The target is the extradiol ring-cleavage dioxygenase class III enzyme subunit B domain-containing protein from Bacillariophyta.

Target sequence: MKFPVLFLNHGGGPLPLMGRQLHLAAHMKQVVKQHLPLEKPKSIVVLSAHWESDPIKISSAEAPKMYYDYSGFPPETYKYQYPAPGSPQLATKIHSLFEDNGIPSELDPARGFDHGVFVPLMLMYPDADIPVVCVSLHSSLSADTNMEVGAALQPLRDEGVLILGSGYTFHNMHAFFNPSPETHEASKLFNEWLKTTITGPGNVATKLSRWEQAPGARVAHPREEHLMPLLIVMAAGGIGTTPKVIFDLPDDHENHAVSGYLFE

Starting minibinder: MTAEEFKKQLEELTKEFLKILREEEGDEAAEKMAEWVKLMDNHLPLPTKNPDFRKYMKAYEDFLEKNAAKVFGGQ

In silico complex, binder last:
């Protein structure tokens, strides 16, 4: 059985754990029951928008620490714990997959769980009993390079591994503070382009490699690190995968549009 | 908080960021980033392939995100 591949929008810092961004938090709480197999994955591989490296890095600690990569939030947000084990064995396997595909990579025994990792996982799998390995984005932020990273991970689906892309399909902090009719229109157009491209006919990888040409693209992503996890996990899904939109937050006065995807 | 209050907070945070950028990278860097913020304010095309833009935009986004707690749930 091939385990599904998931992309989700992880929210702003710890906000989904603080009773904020309720649409995102609710989706993360429900996605396992609604869309994933009843049988838990043997392990989880996470690609977080908050970790970039060249060469690619793979977390290899047996007991990864928390990495609270935000500041200025209330004290309780620095007390969250997600004591899931890592897997040096899986990290070494991922290193071998990258080596076999000509992708330079390094093990990182010190990297802990950033909020793009622990926020979704605390909501999805609160028992923290599934091993977690994190893989960096390629810091070039090249769509093609990052999709090659994703494609190399595809065999893990046959081994009971959930591959999770953790990003945001609209990430523009300036627009968050100063939303306008223009930023709202751009979010609608880009979100629609993503949905139709990913679920539509033709070569999805070729179309996603040209994401910058999509309407609203550069308003949605002045810098594209939060988009790359989606491209990576789409490629990890591979040929014969059926993509689905499983979360669709439409644009309104309070939100820019975002969407989440399953590849099974 | 109102839209006007968020915009005022953005202006204050942007001014603070530009001061830090000037101290760390010099006057020319701060002036370029100020120009790019004006492009964002006016919904004009950004130089998204420029290496300095990518560096300073990452720093700006990180700064805004860290300071968003002061606005949303800040203690």
């Amino acid at each position: 059985m091939k385990f599904p591949v998931l992309f989700l929008n992880h929210g702003g810092g710890p906000l989904p754990l603080m009773g904020r961004q309720l649409h995102l938090a609710a989706h993360m709480k429900q996605v396992v029951k609604q869309h994933l197999p009843l049988e838990k994955p043997k392990s989880i591989v996470v690609l977080s928008a908050h970790w970039e490296s060249d060469p690619i890095k793979i977390s290899s600690a047996e007991a990864p620490k928390m990495y609270y990569d935000y500041s200025g939030f209330p004290p309780e947000t620095y007390k969250y714990q997600y004591p899931a084990p890592g897997s040096p064995q899986l990290a070494t396997k991922i290193h071998s997959l990258f080596e076999d595909n000509g992708i330079p990579s390094e093990l990182d025994p010190a990297r802990g769980f950033d909020h793009g990792v622990f926020v979704p996982l605390m909501l999805m799998y609160p028992d923290a009993d599934i091993p977690v390995v994190c893989v960096s984005l390629h810091s070039s932020l090249s769509a093609d390079t990052n999709m090659e990273v994703g494609a190399a991970l595809q065999p893990l689906r046959d081994e009971g591994v959930l591959i999770l892309g953790s990003g945001y399909t609209f990430h523009n902090m300036h627009a968050f503070f100063n939303p306008s009719p223009e930023t709202h229109e751009a979010s609608k157009l880009f979100n629609e382009w993503l949905k139709t491209t990913i679920t539509g006919p033709g070569n999805v990888a070729t179309k996603l490699s040209r994401w910058e040409q999509a309407p609203g693209a550069r308003v949605a992503h002045p810098r594209e690190e939060h988009l790359m996890p989606l491209l990576i996990v789409m490629a990890a899904g591979g040929i014969g995968t059926t993509p689905k939109v499983i979360f669709d937050l439409p644009d309104d006065h309070e939100n820019h549009a975002v969407s989440g995807y399953l590849f099974e | 908080m109102t839209a006007e209050e968020f915009k005022k907070q953005l202006e204050e945070l942007t001014k603070e960021f530009l001061k830090i950028l000037r101290e760390e990278e010099g006057d020319e860097a701060a002036e370029k980033m100020a120009e790019w913020v004006k492009l964002m304010d006016n919904h004009l095309p950004l130089p998204t392939k420029n290496p300095d833009f990518r560096k300073y935009m990452k720093a700006y986004e990180d700064f805004l995100e860290k300071n968003a707690a002061k606005v949303f749930g800040g203690q």

All structures and outcomes here are computed predictions, not experimental measurements.

## Round 1: M40E/Y60T/E61Y

The starting design is the first template. Its Met40 and Tyr60 rest against target His174, and its Glu61 contacts target Asn172 and Met173, hydrogen-bonding to the latter's backbone. M40E/Y60T/E61Y comes out far behind in the prediction. The variant has no reliable pose, so disruption around His174 is only a plausible cause.

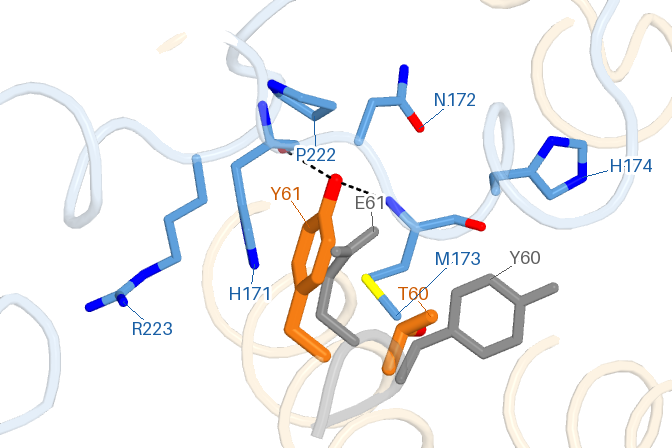
E61Y and Y60T near target Asn172, Met173 and His174, with old side chains gray, new ones orange and target residues blue. The close-ups each come from a single predicted structure, whose polar contacts are dashed; the text follows the consensus of the predictions, so the two can differ.

## Round 2: H43G/K58A

Binder loop residue His43 hydrogen-bonds to target Ser180 and touches Glu182, while Lys58 in helix 3 lies against the like-charged target Arg223. H43G/K58A is predicted to bind far more weakly. Ala58 still touches Arg223, but Gly43 makes no lasting contact, and binder Lys49 loses its salt bridge to target Glu212. Lost polar anchors and a looser loop may outweigh any relief of repulsion.

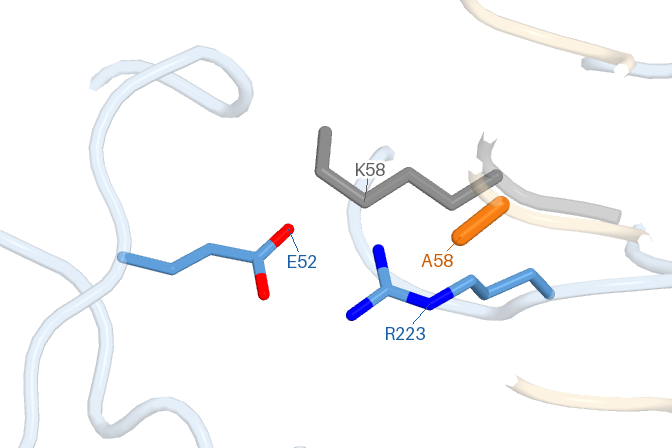
K58A beside target Glu52 and Arg223.

## Round 3: M57Y

Met57, in binder helix 3, sits against target Pro222. M57Y comes out ahead in the prediction and becomes the template. Tyr57 reaches both Pro222 and target Arg223, and binder Thr48 also gains contact with Pro222. The flat ring probably offers proline and arginine a broader surface than methionine does.

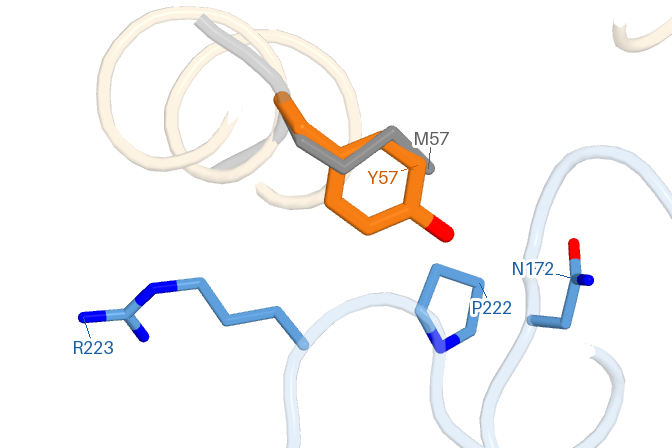
M57Y beside target Asn172, Pro222 and Arg223.

## Round 4: T48Q/Y57W/Q75N

Binder Thr48 hydrogen-bonds to target Arg218, Tyr57 covers target Pro222 and Arg223, and the terminal Gln75 has no consistent partner. Predicted binding is much weaker with T48Q/Y57W/Q75N. The pose is uncertain; the larger residues at 48 and 57 may fit poorly, but neither is tested alone.

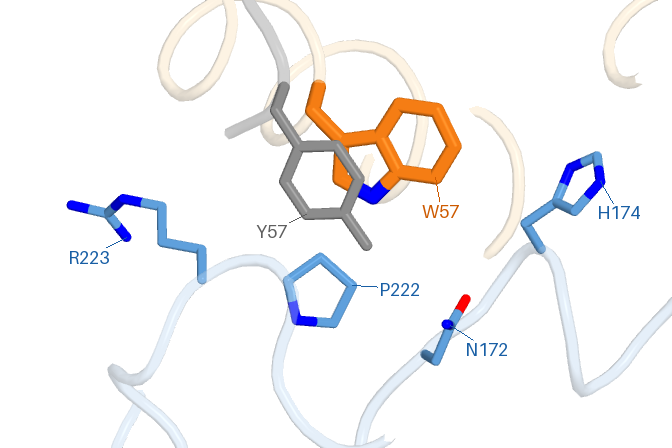
Y57W near target His174, Pro222 and Arg223.

## Round 5: F6R

Phe6, in binder helix 1, only grazes target Phe177. F6R leaves the prediction about level, so the template stays. Arg6 brushes target Phe176, Phe177 and Pro179, suggesting a peripheral position with room for a charge.

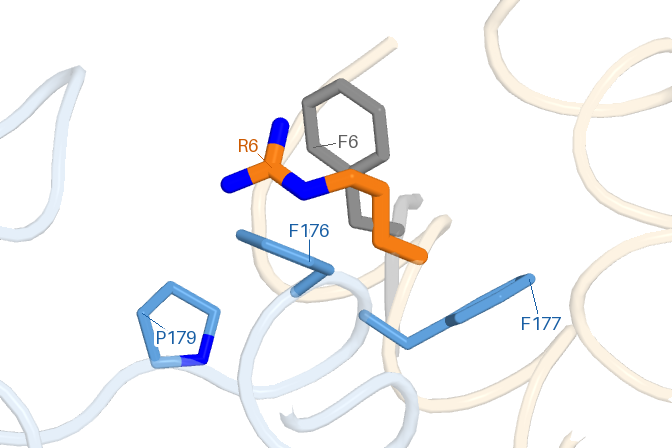
F6R beside target Phe176, Phe177 and Pro179.

## Round 6: T48E/K58R/E65L

Binder Thr48 meets target Arg218 and Pro222, Lys58 meets target Arg223, and Glu65 leans on target Met173. The prediction puts T48E/K58R/E65L far behind. The variant cannot be placed reliably, so contacts do not reveal which mutation is responsible.

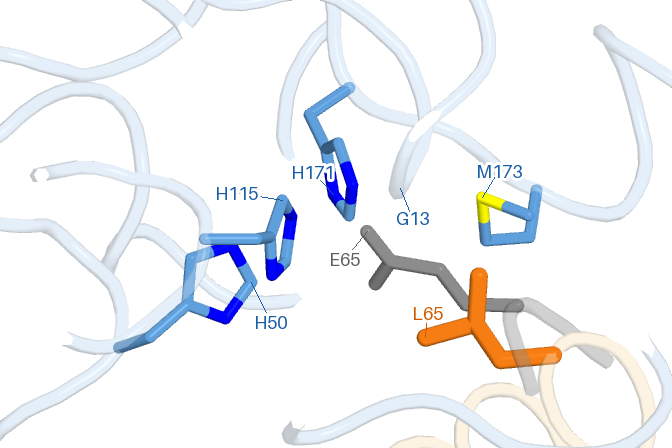
E65L near target His115, His171 and Met173.

## Round 7: L46V/K58F

Binder loop residue Leu46 skims target Pro222, and Lys58 holds its positive charge near target Arg223. L46V/K58F is predicted to bind more weakly. Phe58 keeps the Arg223 contact, while the shorter Val46 loses touch with the target. As in round 2, removing the like charge is not enough to yield a net gain.

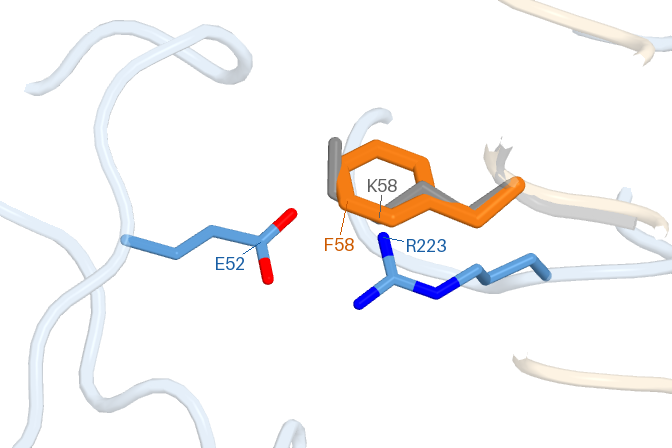
K58F beside target Glu52 and Arg223.

## Round 8: F6Y/L10M/Y60T

Binder Phe6 lightly meets target Phe177, Leu10 nestles against target His174, Phe177 and Asn178, and Tyr60 also touches His174. F6Y/L10M/Y60T falls far behind in the prediction, with no dependable pose. Y60T is shared with round 1, which casts suspicion on losing that ring without isolating it.

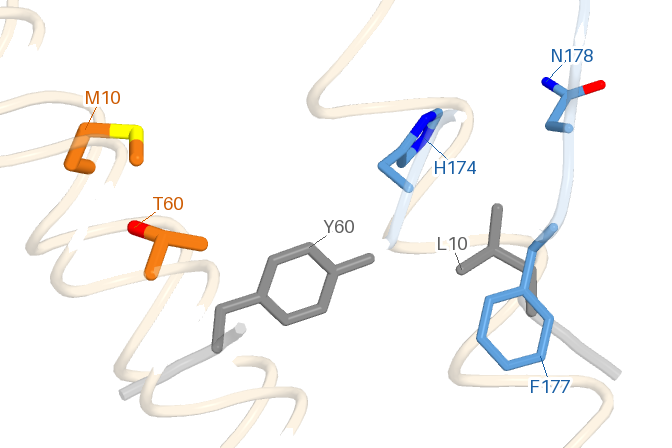
L10M and Y60T near target His174, Phe177 and Asn178, with the variant laid onto the template's pose.

## Round 9: F53L/E61R

In binder helix 3, Phe53 just reaches target Pro222, and Glu61 hydrogen-bonds to target His171 and the Met173 backbone. With F53L/E61R, binding is predicted to be far weaker. The pose is unresolved. Both arginine here and tyrosine in round 1 enlarge position 61, so crowding is one possibility.

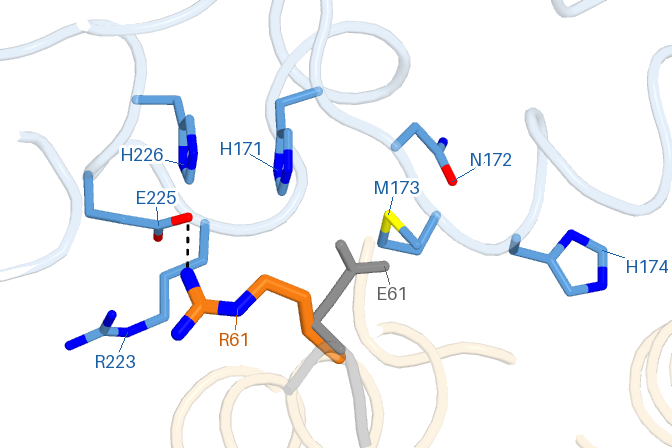
E61R near target His171, Met173 and Arg223.

## Round 10: T48V/V71Y/G74W

Binder Thr48 hydrogen-bonds to target Arg218, Val71 touches target Phe177, and Gly74 grazes target Arg20. T48V/V71Y/G74W comes out roughly even in the prediction and is not kept. Val48 retains contact but lacks the hydrogen bond, Tyr71 has no stable partner, and Trp74 reaches target Pro74. Gains and losses may cancel.

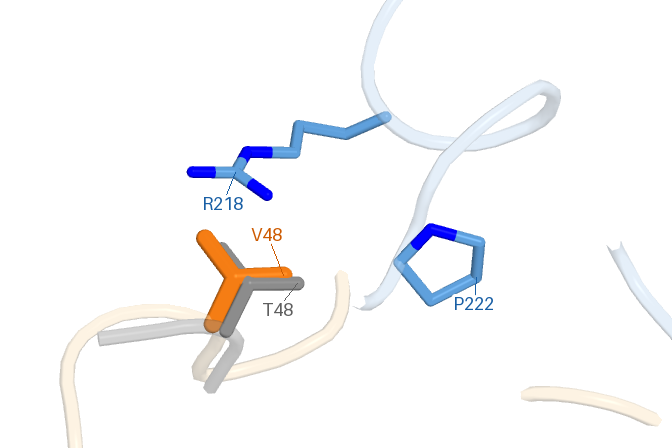
T48V beside target Arg218 and Pro222.

## Round 11: E61S/G73F

Binder Glu61 bonds to target His171 and Met173, while Gly73, at the end of helix 3, only skirts target Met18, Arg20, Phe73 and Pro74. E61S/G73F is predicted to bind more tightly and joins M57Y in the template. The binder's new Phe73 settles against that loop patch. Ser61 gives up the glutamate's hydrogen bonds, and binder Phe72 loses a backbone bond to target Arg20. Covering the largely nonpolar patch probably outweighs these losses, though the mutations are not separated.

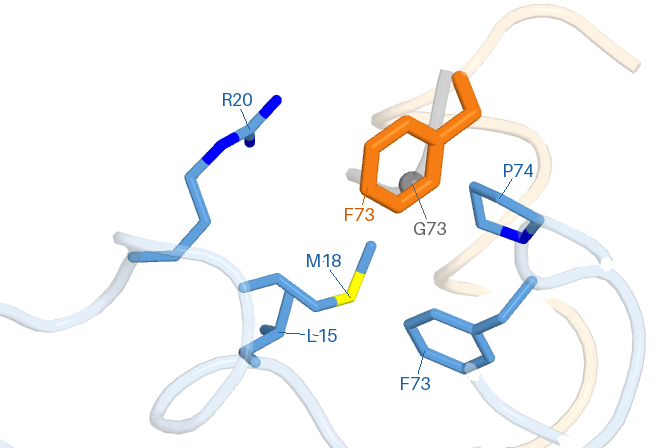
G73F near target Met18, Arg20, Phe73 and Pro74, with the old binder laid onto the new pose.

## Round 12: L10P/F53Y/A69I

Binder Leu10 contacts target His174 and Phe177, Phe53 skims target Pro222, and Ala69 lies against target Gly72 and Phe73. L10P/F53Y/A69I comes out behind in the prediction. Pro10 loses His174, Ile69 loses Gly72 and Tyr53 stays marginal, although binder Tyr60 gains a hydrogen bond to His174. Proline may distort helix 1, and isoleucine may fit the target loop less well.

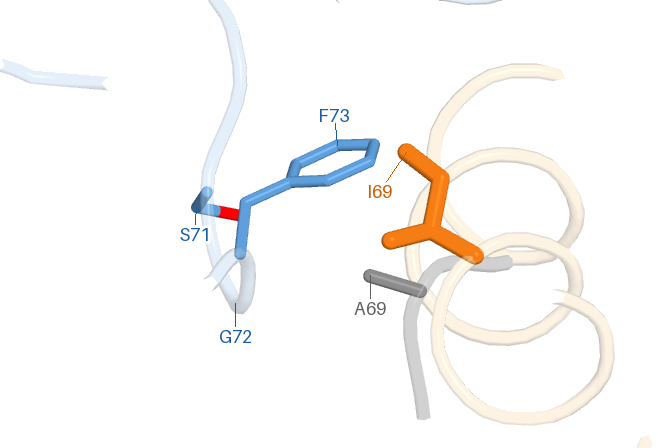
A69I beside target Ser71, Gly72 and Phe73.

## Round 13: M40L/Y57M/F73G

Binder Met40 touches target His174, Tyr57 covers target Pro222 and Arg223, and binder Phe73 occupies the patch around target Met18. M40L/Y57M/F73G is predicted to bind more weakly. Leu40 keeps His174 and adds Pro222, but Met57 loses Arg223, and Gly73 merely brushes target Pro74. Removing both rings is the likely cost, consistent with rounds 3 and 11.

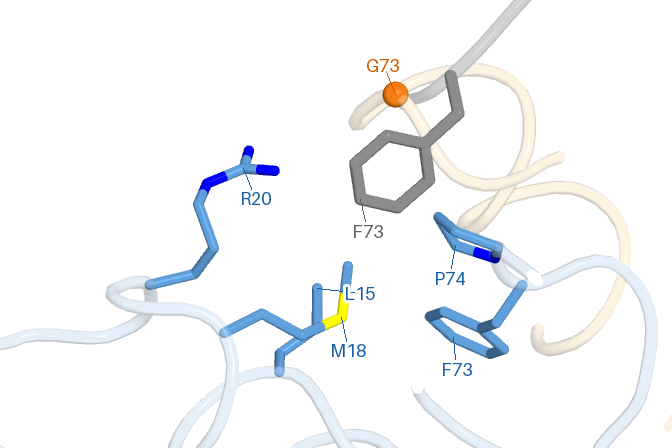
F73G beside target Met18, Arg20, Phe73 and Pro74.

## Round 14: H43I/Y57I/K58A

Binder His43 bonds to target Ser180, while Tyr57 and Lys58 both meet target Arg223. H43I/Y57I/K58A lands far behind in the prediction, without a trustworthy pose. Isoleucine supplies neither histidine's side-chain hydrogen bond nor tyrosine's flat face, and either loss could matter.

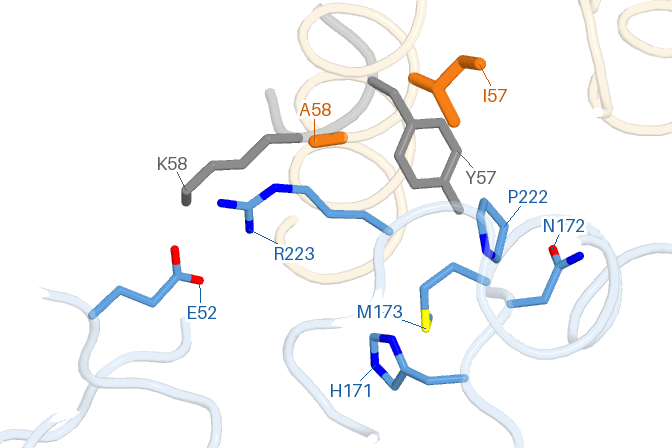
Y57I and K58A near target Glu52, Pro222 and Arg223.

## Round 15: F72Y

Binder Phe72, in helix 3, rests on target Leu15 and Phe176. F72Y leaves predicted binding essentially unchanged, and the template stands. Tyr72 has the same partners, suggesting that the ring does the work and the hydroxyl is tolerated.

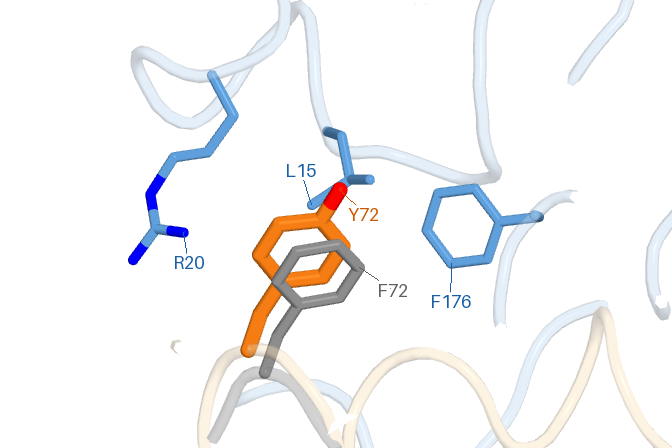
F72Y beside target Leu15, Arg20 and Phe176.

## Round 16: M40S/Q75N

Met40, in binder helix 2, contacts target His174, and Gln75 grazes target Gly72. The prediction places M40S/Q75N behind. Asn75 gains a hydrogen bond to the Gly72 backbone and Ser40 still touches His174, but binder Tyr60 loses that histidine. A larger nonpolar residue at 40 may help hold this cluster together.

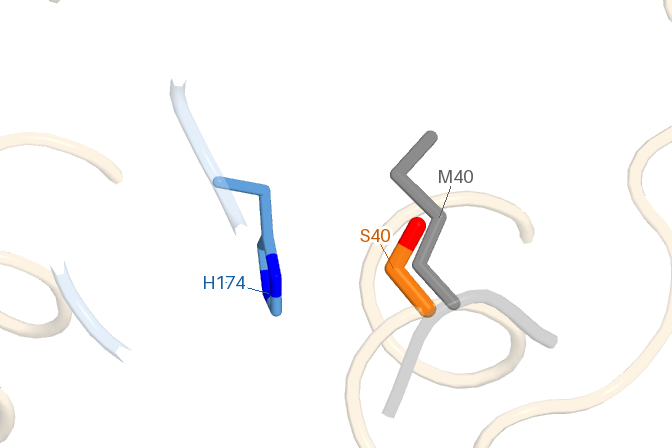
M40S beside target His174.

## Round 17: F6L/A69G

In the current template, Phe6 sits against target Phe177, and Ala69 against target Gly72 and Phe73. F6L/A69G is about level in the prediction and is not carried forward. Leu6 preserves the Phe177 contact, while Gly69 only skims the target loop, so the alanine's methyl group seems to contribute little.

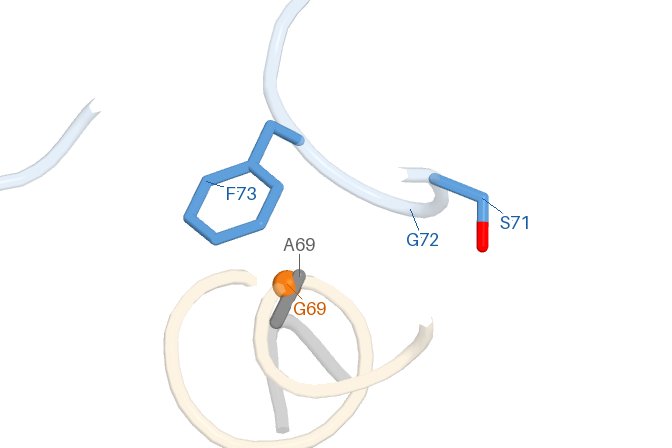
A69G beside target Ser71, Gly72 and Phe73.

## Round 18: F6K/Q9L/F72Y

Binder Phe6 touches target Phe177, Gln9 in the same helix has no regular partner, and Phe72 meets target Leu15 and Phe176. F6K/Q9L/F72Y is predicted to bind more tightly and becomes the template. Lys6 keeps Phe177 and hydrogen-bonds to the Phe176 backbone, Leu9 joins in around Phe177, and Tyr72 adds target Arg20. Binder Ala68 and Val71 also gain Phe176. Since F72Y alone changes little, the helix 1 mutations are the likelier source, though the three may cooperate.

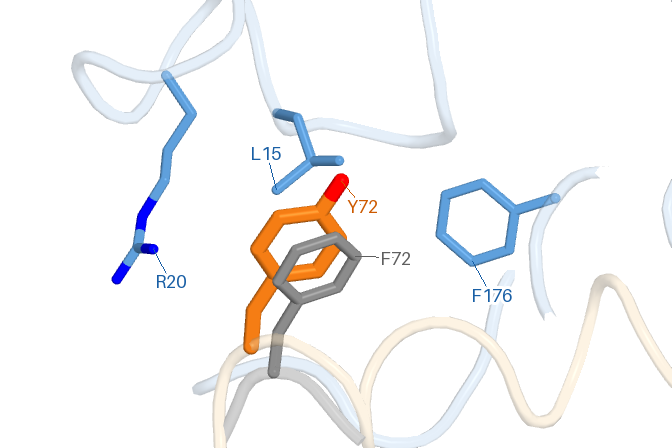
F72Y near target Leu15, Arg20 and Phe176.

## The best design and what the target wants

The round 18 variant, F6K/Q9L/M57Y/E61S/F72Y/G73F relative to the start, is the best overall and comes out far ahead of the starting design in the prediction.

Final sequence: MTAEEKKKLLEELTKEFLKILREEEGDEAAEKMAEWVKLMDNHLPLPTKNPDFRKYYKAYSDFLEKNAAKVYFGQ

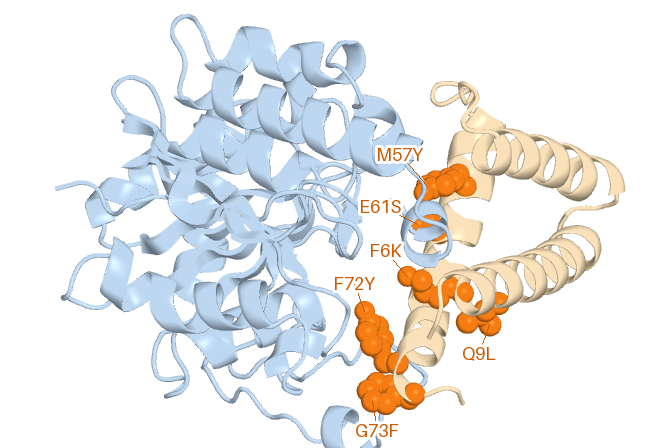
The final complex, with the target pale blue, the binder pale orange and side chains that differ from the start as orange spheres.

The predictions favor a nonpolar cradle for target Met173, His174, Phe176 and Phe177, built from binder Leu9, Leu10, Leu13, Met40, Tyr60, Leu64, Ala68 and Val71. They also favor aromatic rings beside it: tyrosine at binder position 57 against target Pro222 and Arg223, the only gain isolated to one mutation; phenylalanine at 73 over the patch around target Met18; and either ring at 72.

The favored designs keep polar links from binder His43 to target Ser180, Asp41 to target His174, Thr48 to target Arg218, Lys49 to target Glu212 and Arg54 to target Glu224. Binder position 6 accepts nonpolar or positive side chains, and serine suffices at 61.

On evidence from combined mutations only, the predictions advise against proline at binder position 10, serine or glutamate at 40, bulky residues at 61, and replacing His43, Tyr57 or Tyr60. No variant that replaces binder Lys58 comes out ahead, despite its like-charged neighbor on the target.